Interviewer: How does a small helical binder hold on to a helical surface where greasy side chains lie among glutamines and charged groups? That is the problem at this site on an outer membrane efflux protein from Flavobacteriaceae.

The target sequence is: MPTLSGYLNGGYLGFSNEFSFLDSDQNWSGFSSFGISLNLPIFSSGMRSAATQRARINLEKAKDALTETEQQLKLQIASAKSDYQFAIEDYENKKQNLNLAERIEKKNQIKFSEGIASSFELRQAQTQLYTAQQEFLQSMLDVINKKATLETVLNTINN

The starting minibinder is: SDEEMEEAAEELKENLEEQEEYLERELEEADDDDDDDEEEIEEMIAQVEALLDQATYLLKLLQ

Predicted structure:
């Protein structure tokens, strides 16, 4: 429904709408370009030209929002991948720690059976082994959870 | 790697079951001994049982 209501953008808030236009100015250069483009090309389509420019500005804002959302999503994927890779590294570290704790406990069992180590020394080694076992179990759970998180993020994108 | 973790969890569960049996025998032999030793063994059994529950849960997730 084209109207030629002039430059006032449809009227009831002619000055307020124009000032709201200027106030919502993502590119306050709109005020500057108004001064720069005094060679305004289309007098007779001023109202439709203003509505078209508002539509273009709104389209450009939507495009920028999509681009920003895309970048945020890429950061989420990168973060999930990094978390998963760290969980795998932690698992390997805990596996090595467990192997060490197992060897220490085994040695202390032998020493205890030969009368060389006290029961206190054996129990200390066993408690340290249980801590290493707990940490190793937790590290495996962390791998599973980080993998599930990464798959969820990737499926949200691909579906 | 999921198969590797499953094998590690199964091996750990077996080792924990053997350790529980060992500690239960130690507890039975300690009944006529020092009370501090008996309480320590009971705490270690509780730790092993918690680890067995964790390993069992982990195996359920991997299988």

Designer: It lays two helices along the site, from the target's Arg123, past Tyr130 and its neighbouring glutamines, to a hydrophobic patch around Met140. Every structure and outcome here is computed, with none measured in a lab. Each mutant is compared with the baseline, the best design up to that point.

Interviewer: The binder's Asp37 forms a salt bridge with the target's Arg123. What comes of changing aspartate 37 to tryptophan?

Designer: Predicted affinity is about the same, so the baseline stays. Tryptophan rests against Arg123, and binder Leu61 reaches target Ile144, while some packing in the middle of the second helix disappears. The gains and losses may simply cancel.

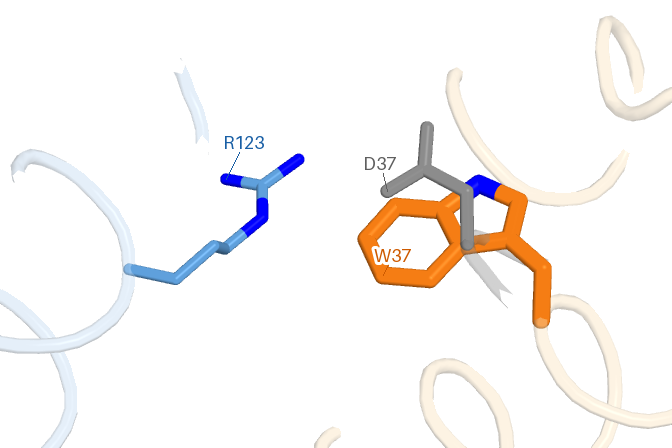
Aspartate 37 to tryptophan beside Arg123, with the old side chain gray, the new one orange and the target blue. Here and below, any dashes link polar atoms that lie close in one sampled model; a bond that most other predictions lack is treated as absent in the text.

Interviewer: On the binder's first helix, Met5 lies against the target's Tyr91, Met140 and Val143. How about methionine 5 to histidine?

Designer: That lowers predicted affinity, and methionine stays. The mutant cannot be placed reliably on the target, so there are no new contacts to read. A polar ring is probably a poor partner for this greasy patch.

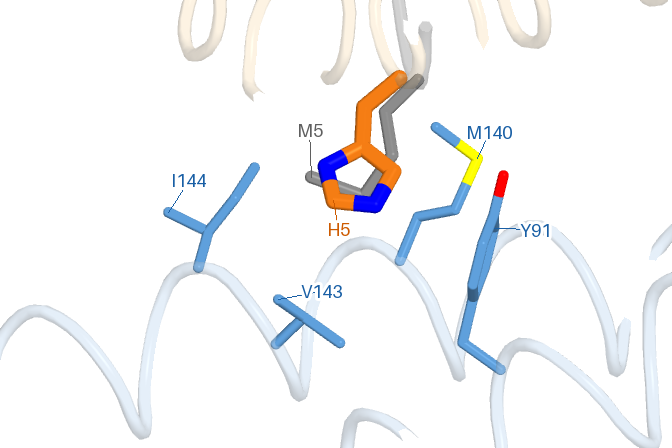
Methionine 5 to histidine, with target Tyr91, Met140, Val143 and Ile144.

Interviewer: Binder Gln19 only grazes target Leu129, Tyr130 and Gln133. What does glutamine 19 to methionine do?

Designer: The mutant has lower predicted affinity and is set aside. Its position on the target is uncertain. The amide may suit these partly polar surroundings, but such faint starting contacts do not explain the loss.

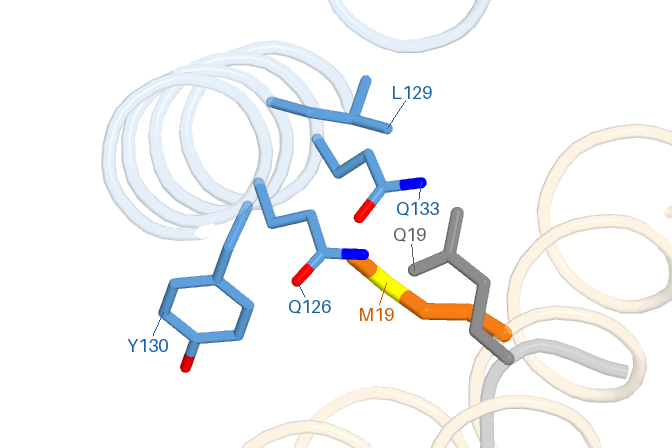
Glutamine 19 to methionine, with target Gln126, Leu129, Tyr130 and Gln133.

Interviewer: Back at the target's Tyr91, Met140 and Val143, where binder Met5 sits, what about methionine 5 to phenylalanine?

Designer: Predicted affinity is far higher, and this becomes the baseline. The ring keeps those partners and adds Ile144. Binder Glu4 gains a hydrogen bond to target Tyr91, and binder Tyr57 meets target Leu141, although the salt bridge from binder Asp2 to target Lys147 goes. A nonpolar side chain less flexible than methionine likely settles better on this patch.

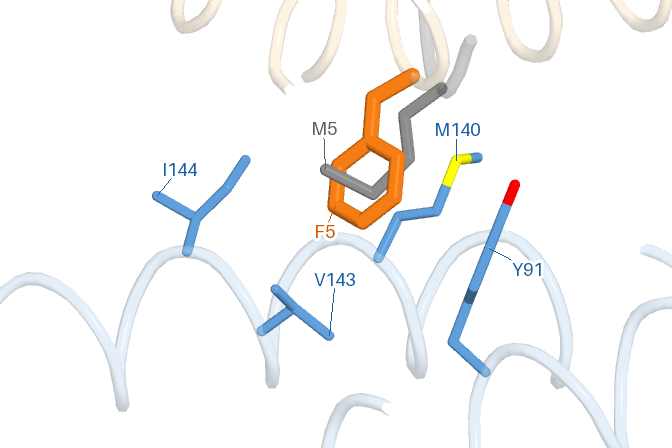
Methionine 5 to phenylalanine, with target Tyr91, Met140, Val143 and Ile144.

Interviewer: The binder's Leu23 just brushes the target's Tyr130. What follows from leucine 23 to asparagine?

Designer: Higher predicted affinity, so Asn23 joins Phe5 in the baseline. Asparagine makes a hydrogen bond to Tyr130, while binder Gln19 gives up its own bond to that tyrosine and binder Gln54 leaves target Leu137. The benefit plausibly comes from replacing an underused greasy group with a polar one that has a partner.

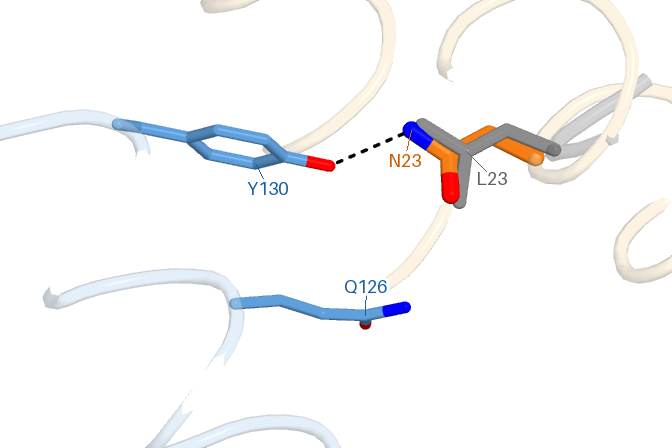
Leucine 23 to asparagine, near target Gln126 and Tyr130.

Interviewer: Binder Phe5 now covers target Tyr91, Met140, Val143 and Ile144. Suppose the mutation is phenylalanine 5 to leucine.

Designer: Predicted affinity hardly moves, and Phe5 is retained. Leucine holds the same partners except Ile144. Binder Glu4 loses touch with target Tyr91, but binder Asp2 regains its salt bridge. This suggests that neither an aromatic ring nor the reach to Ile144 is essential here.

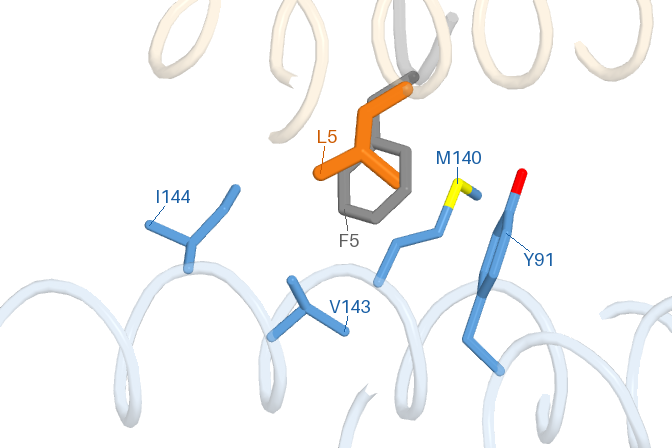
Phenylalanine 5 to leucine, with target Tyr91, Met140, Val143 and Ile144.

Interviewer: And phenylalanine 5 to histidine, exchanging one ring for another on that same patch?

Designer: Here predicted affinity is far lower, so phenylalanine stays. Histidine touches the target's Tyr91 and Met140 but misses Val143 and Ile144. Binder Glu4 also parts from Tyr91, though that happens with leucine too. Since histidine trails methionine as well, the likelier cause is the cost of taking its polar nitrogens out of water.

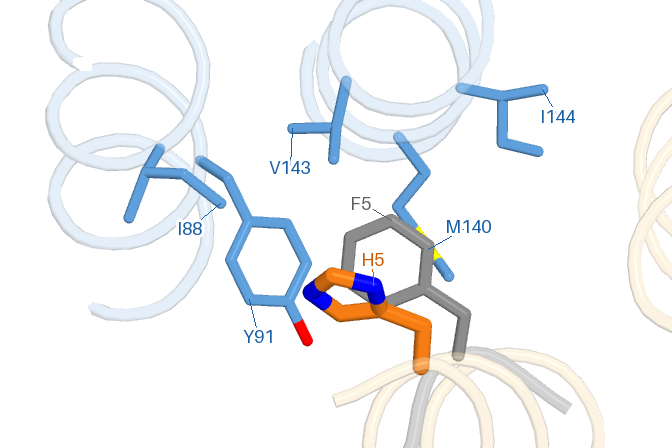
Phenylalanine 5 to histidine, with target Ile88, Tyr91, Met140, Val143 and Ile144.

Interviewer: Binder Glu4 leans on target Tyr91, hydrogen bonds to it and forms a salt bridge with Lys95, yet sits near the target's like-charged Glu92. How does glutamate 4 to isoleucine fare?

Designer: It comes out lower in predicted affinity and is dropped. Isoleucine scarcely reaches Tyr91, and the binder shifts, its Glu40 and Met44 losing their packing against target Arg123. Glutamate's polar links seem to help position the binder, outweighing any repulsion nearby.

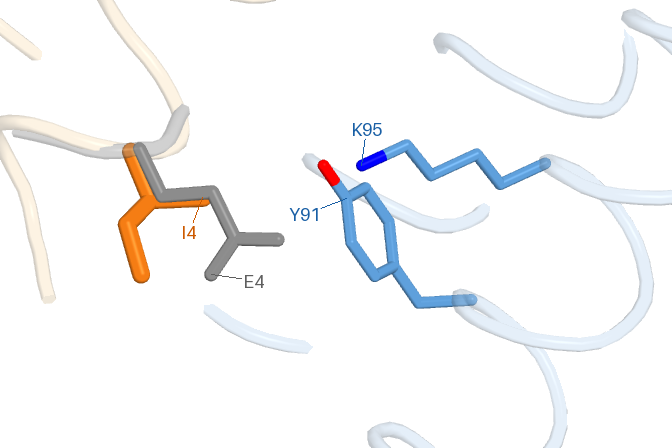
Glutamate 4 to isoleucine, beside target Tyr91 and Lys95.

Interviewer: On the binder's second helix, Leu58 nestles against target Met140 and Leu141. What happens with leucine 58 to tyrosine?

Designer: Predicted affinity is much lower, and leucine remains. Tyrosine contacts the target's Leu137 and Leu141 but leaves Met140, and the neighbouring binder Tyr57 comes off Leu141. The long, hydroxyl-tipped ring may not fit the space that leucine occupies.

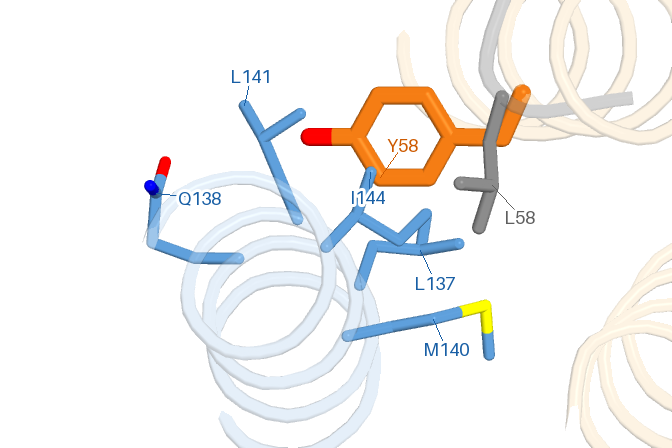
Leucine 58 to tyrosine, with target Leu137, Gln138, Met140, Leu141 and Ile144.

Interviewer: The binder's Ala8 touches the target's Phe136. What about alanine 8 to phenylalanine?

Designer: The baseline keeps alanine, because the mutant's predicted affinity is far lower. No dependable arrangement of the complex emerges. Presumably the helices approach so closely here that a methyl group fits and a phenyl ring crowds them.

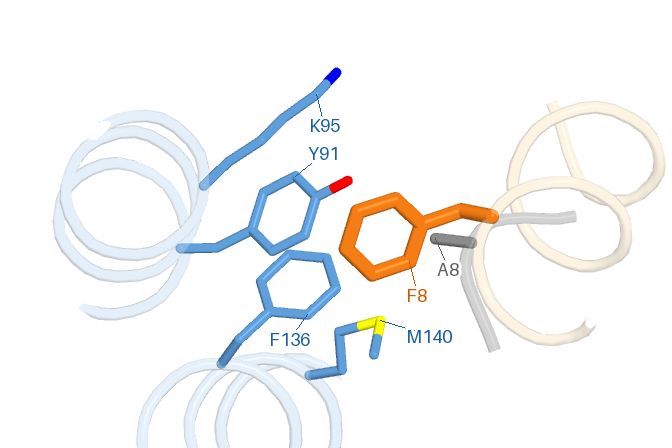
Alanine 8 to phenylalanine, laid onto the baseline's pose, with target Tyr91, Lys95, Phe136 and Met140.

Interviewer: In this baseline, binder Gln19 rests on target Tyr130. What is the effect of glutamine 19 to arginine?

Designer: Predicted affinity is essentially unchanged, and glutamine stays. Arginine preserves the Tyr130 contact and adds a salt bridge to target Glu105. An exposed ion pair often does little more than repay the cost of displacing water, which may be the case here.

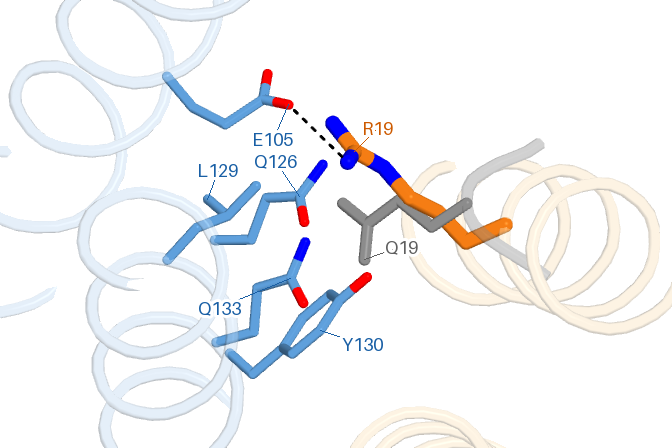
Glutamine 19 to arginine, with target Glu105, Gln126, Leu129, Tyr130 and Gln133.

Interviewer: Binder Gln47 also lies against target Tyr130. And glutamine 47 to arginine?

Designer: That leaves predicted affinity about level, so it is not carried forward. Arginine still meets Tyr130 and makes a hydrogen bond to target Thr131. Either side chain can apparently supply the packing, with little net return from the added bond.

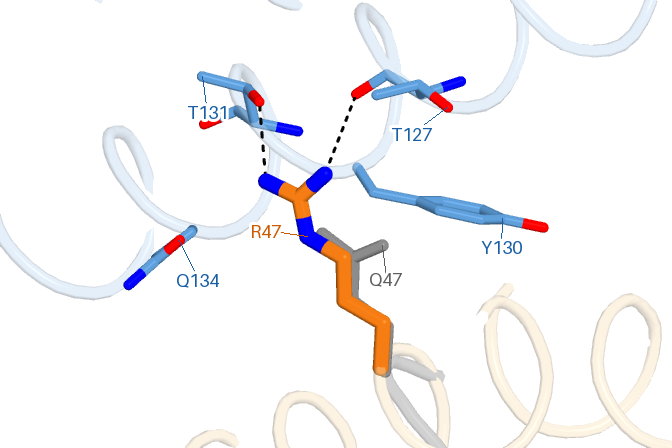
Glutamine 47 to arginine, with target Thr127, Tyr130, Thr131 and Gln134.

Interviewer: Returning to binder Gln19 and its contact with target Tyr130, what does glutamine 19 to isoleucine give?

Designer: Far lower predicted affinity, and the baseline stands. Isoleucine loses Tyr130 and only skims target Gln133, while binder Met44 separates from target Arg123 and Gln126. With methionine also unfavorable and arginine tolerated, this position appears to prefer a long side chain with a polar tip.

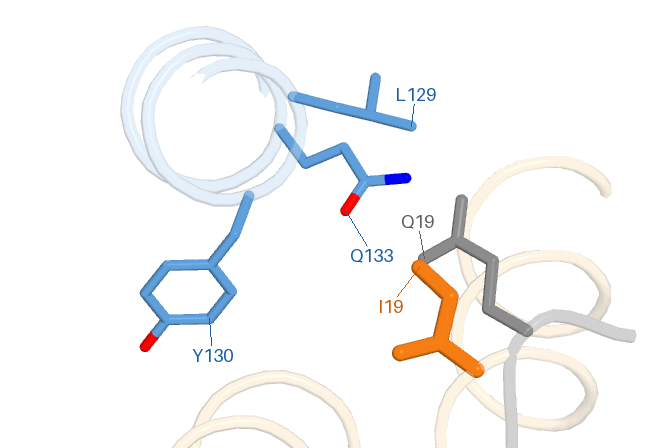
Glutamine 19 to isoleucine, near target Leu129, Tyr130 and Gln133.

Interviewer: The binder's Leu51 sits among the target's Tyr130, Gln133 and Gln134. How does leucine 51 to asparagine turn out?

Designer: Predicted affinity is higher, and Asn51 enters the baseline. It hydrogen bonds to the backbone of Tyr130 and fits against target Gln134 and Leu137. Around it, binder Gln19 and Gln47 gain hydrogen bonds to target Gln133 and Thr131 respectively, and binder Gln54 returns to Leu137. A compact amide probably suits this glutamine-rich stretch and lets its neighbours find partners.

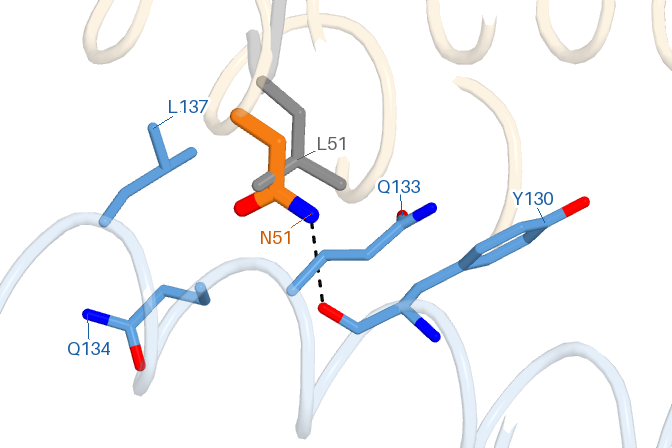
Leucine 51 to asparagine, with target Tyr130, Gln133, Gln134 and Leu137.

Interviewer: Binder Leu12 is tucked against target Gln133, Phe136 and Leu137. What about leucine 12 to tyrosine?

Designer: This mutation sends predicted affinity much lower and is discarded. Tyrosine keeps Phe136, reaches target Leu98 and hydrogen bonds to target Glu102, but abandons Gln133 and Leu137. The new bond seemingly cannot make up for leucine's fit in the centre of the interface.

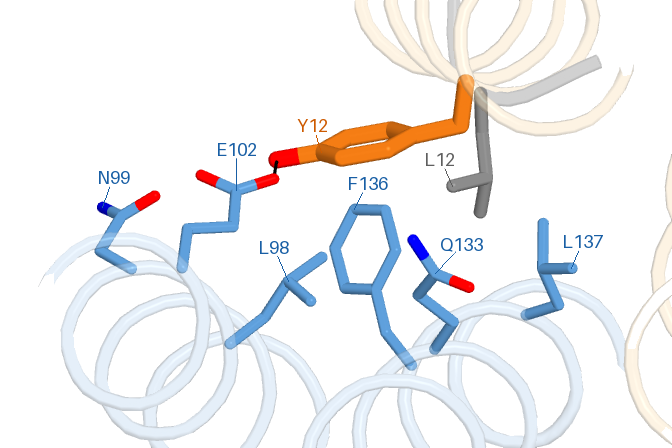
Leucine 12 to tyrosine, with target Leu98, Asn99, Glu102, Gln133, Phe136 and Leu137.

Interviewer: Binder Leu58 still contacts target Met140 and Leu141. What comes of leucine 58 to isoleucine?

Designer: The two are comparable in predicted affinity, so leucine is kept. Isoleucine holds Met140 and trades Leu141 for target Leu137. Set beside the tyrosine mutant, this suggests that a medium aliphatic group reaching Met140 matters more than its exact branching.

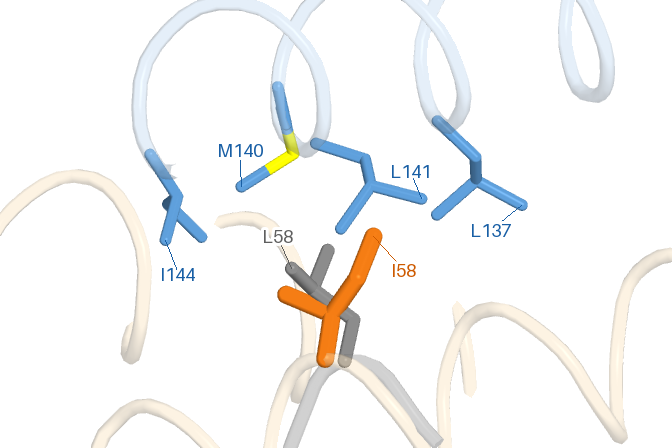
Leucine 58 to isoleucine, with target Leu137, Met140, Leu141 and Ile144.

Interviewer: Which design is best overall?

Designer: The one combining methionine 5 to phenylalanine, leucine 23 to asparagine and leucine 51 to asparagine. Its predicted affinity is far higher than the starting design's, and its interface is modelled with confidence.

Its sequence is: SDEEFEEAAEELKENLEEQEEYNERELEEADDDDDDDEEEIEEMIAQVEANLDQATYLLKLLQ

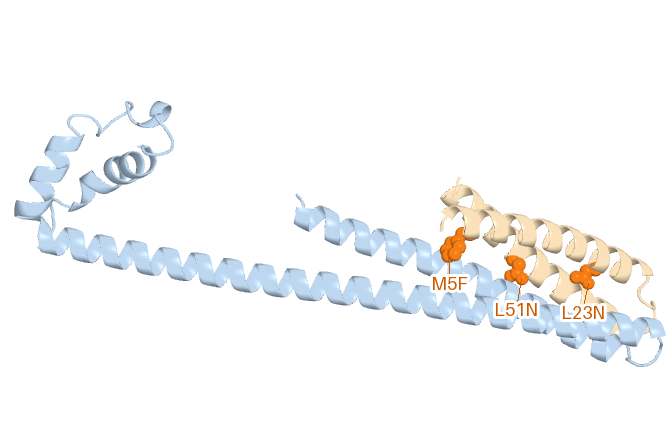
The whole final complex, with the target pale blue, the binder pale orange and the side chains that differ from the start as orange spheres.

Interviewer: So what does this target want from a binder?

Designer: The predictions favor well-fitted nonpolar side chains over the target's Tyr91, Phe136, Leu137 and Met140. On the binder, that means phenylalanine or leucine at position 5, a small alanine at 8, leucine at 12, and leucine or isoleucine at 58. Around the target's Tyr130 they favor polar groups, with asparagine at binder positions 23 and 51 and glutamine or arginine at 19 and 47. At the ends, binder Glu4 pairs with target Lys95, and binder Glu26, Asp37 and Glu40 gather around target Arg123, though position 37 also tolerates tryptophan.

The same predictions argue against histidine at binder position 5, bulky aromatic rings at 8, 12 and 58, and greasy replacements at 4 and 19. An extra hydrogen bond or salt bridge does not by itself raise predicted affinity, and seems a poor trade when it costs close hydrophobic packing.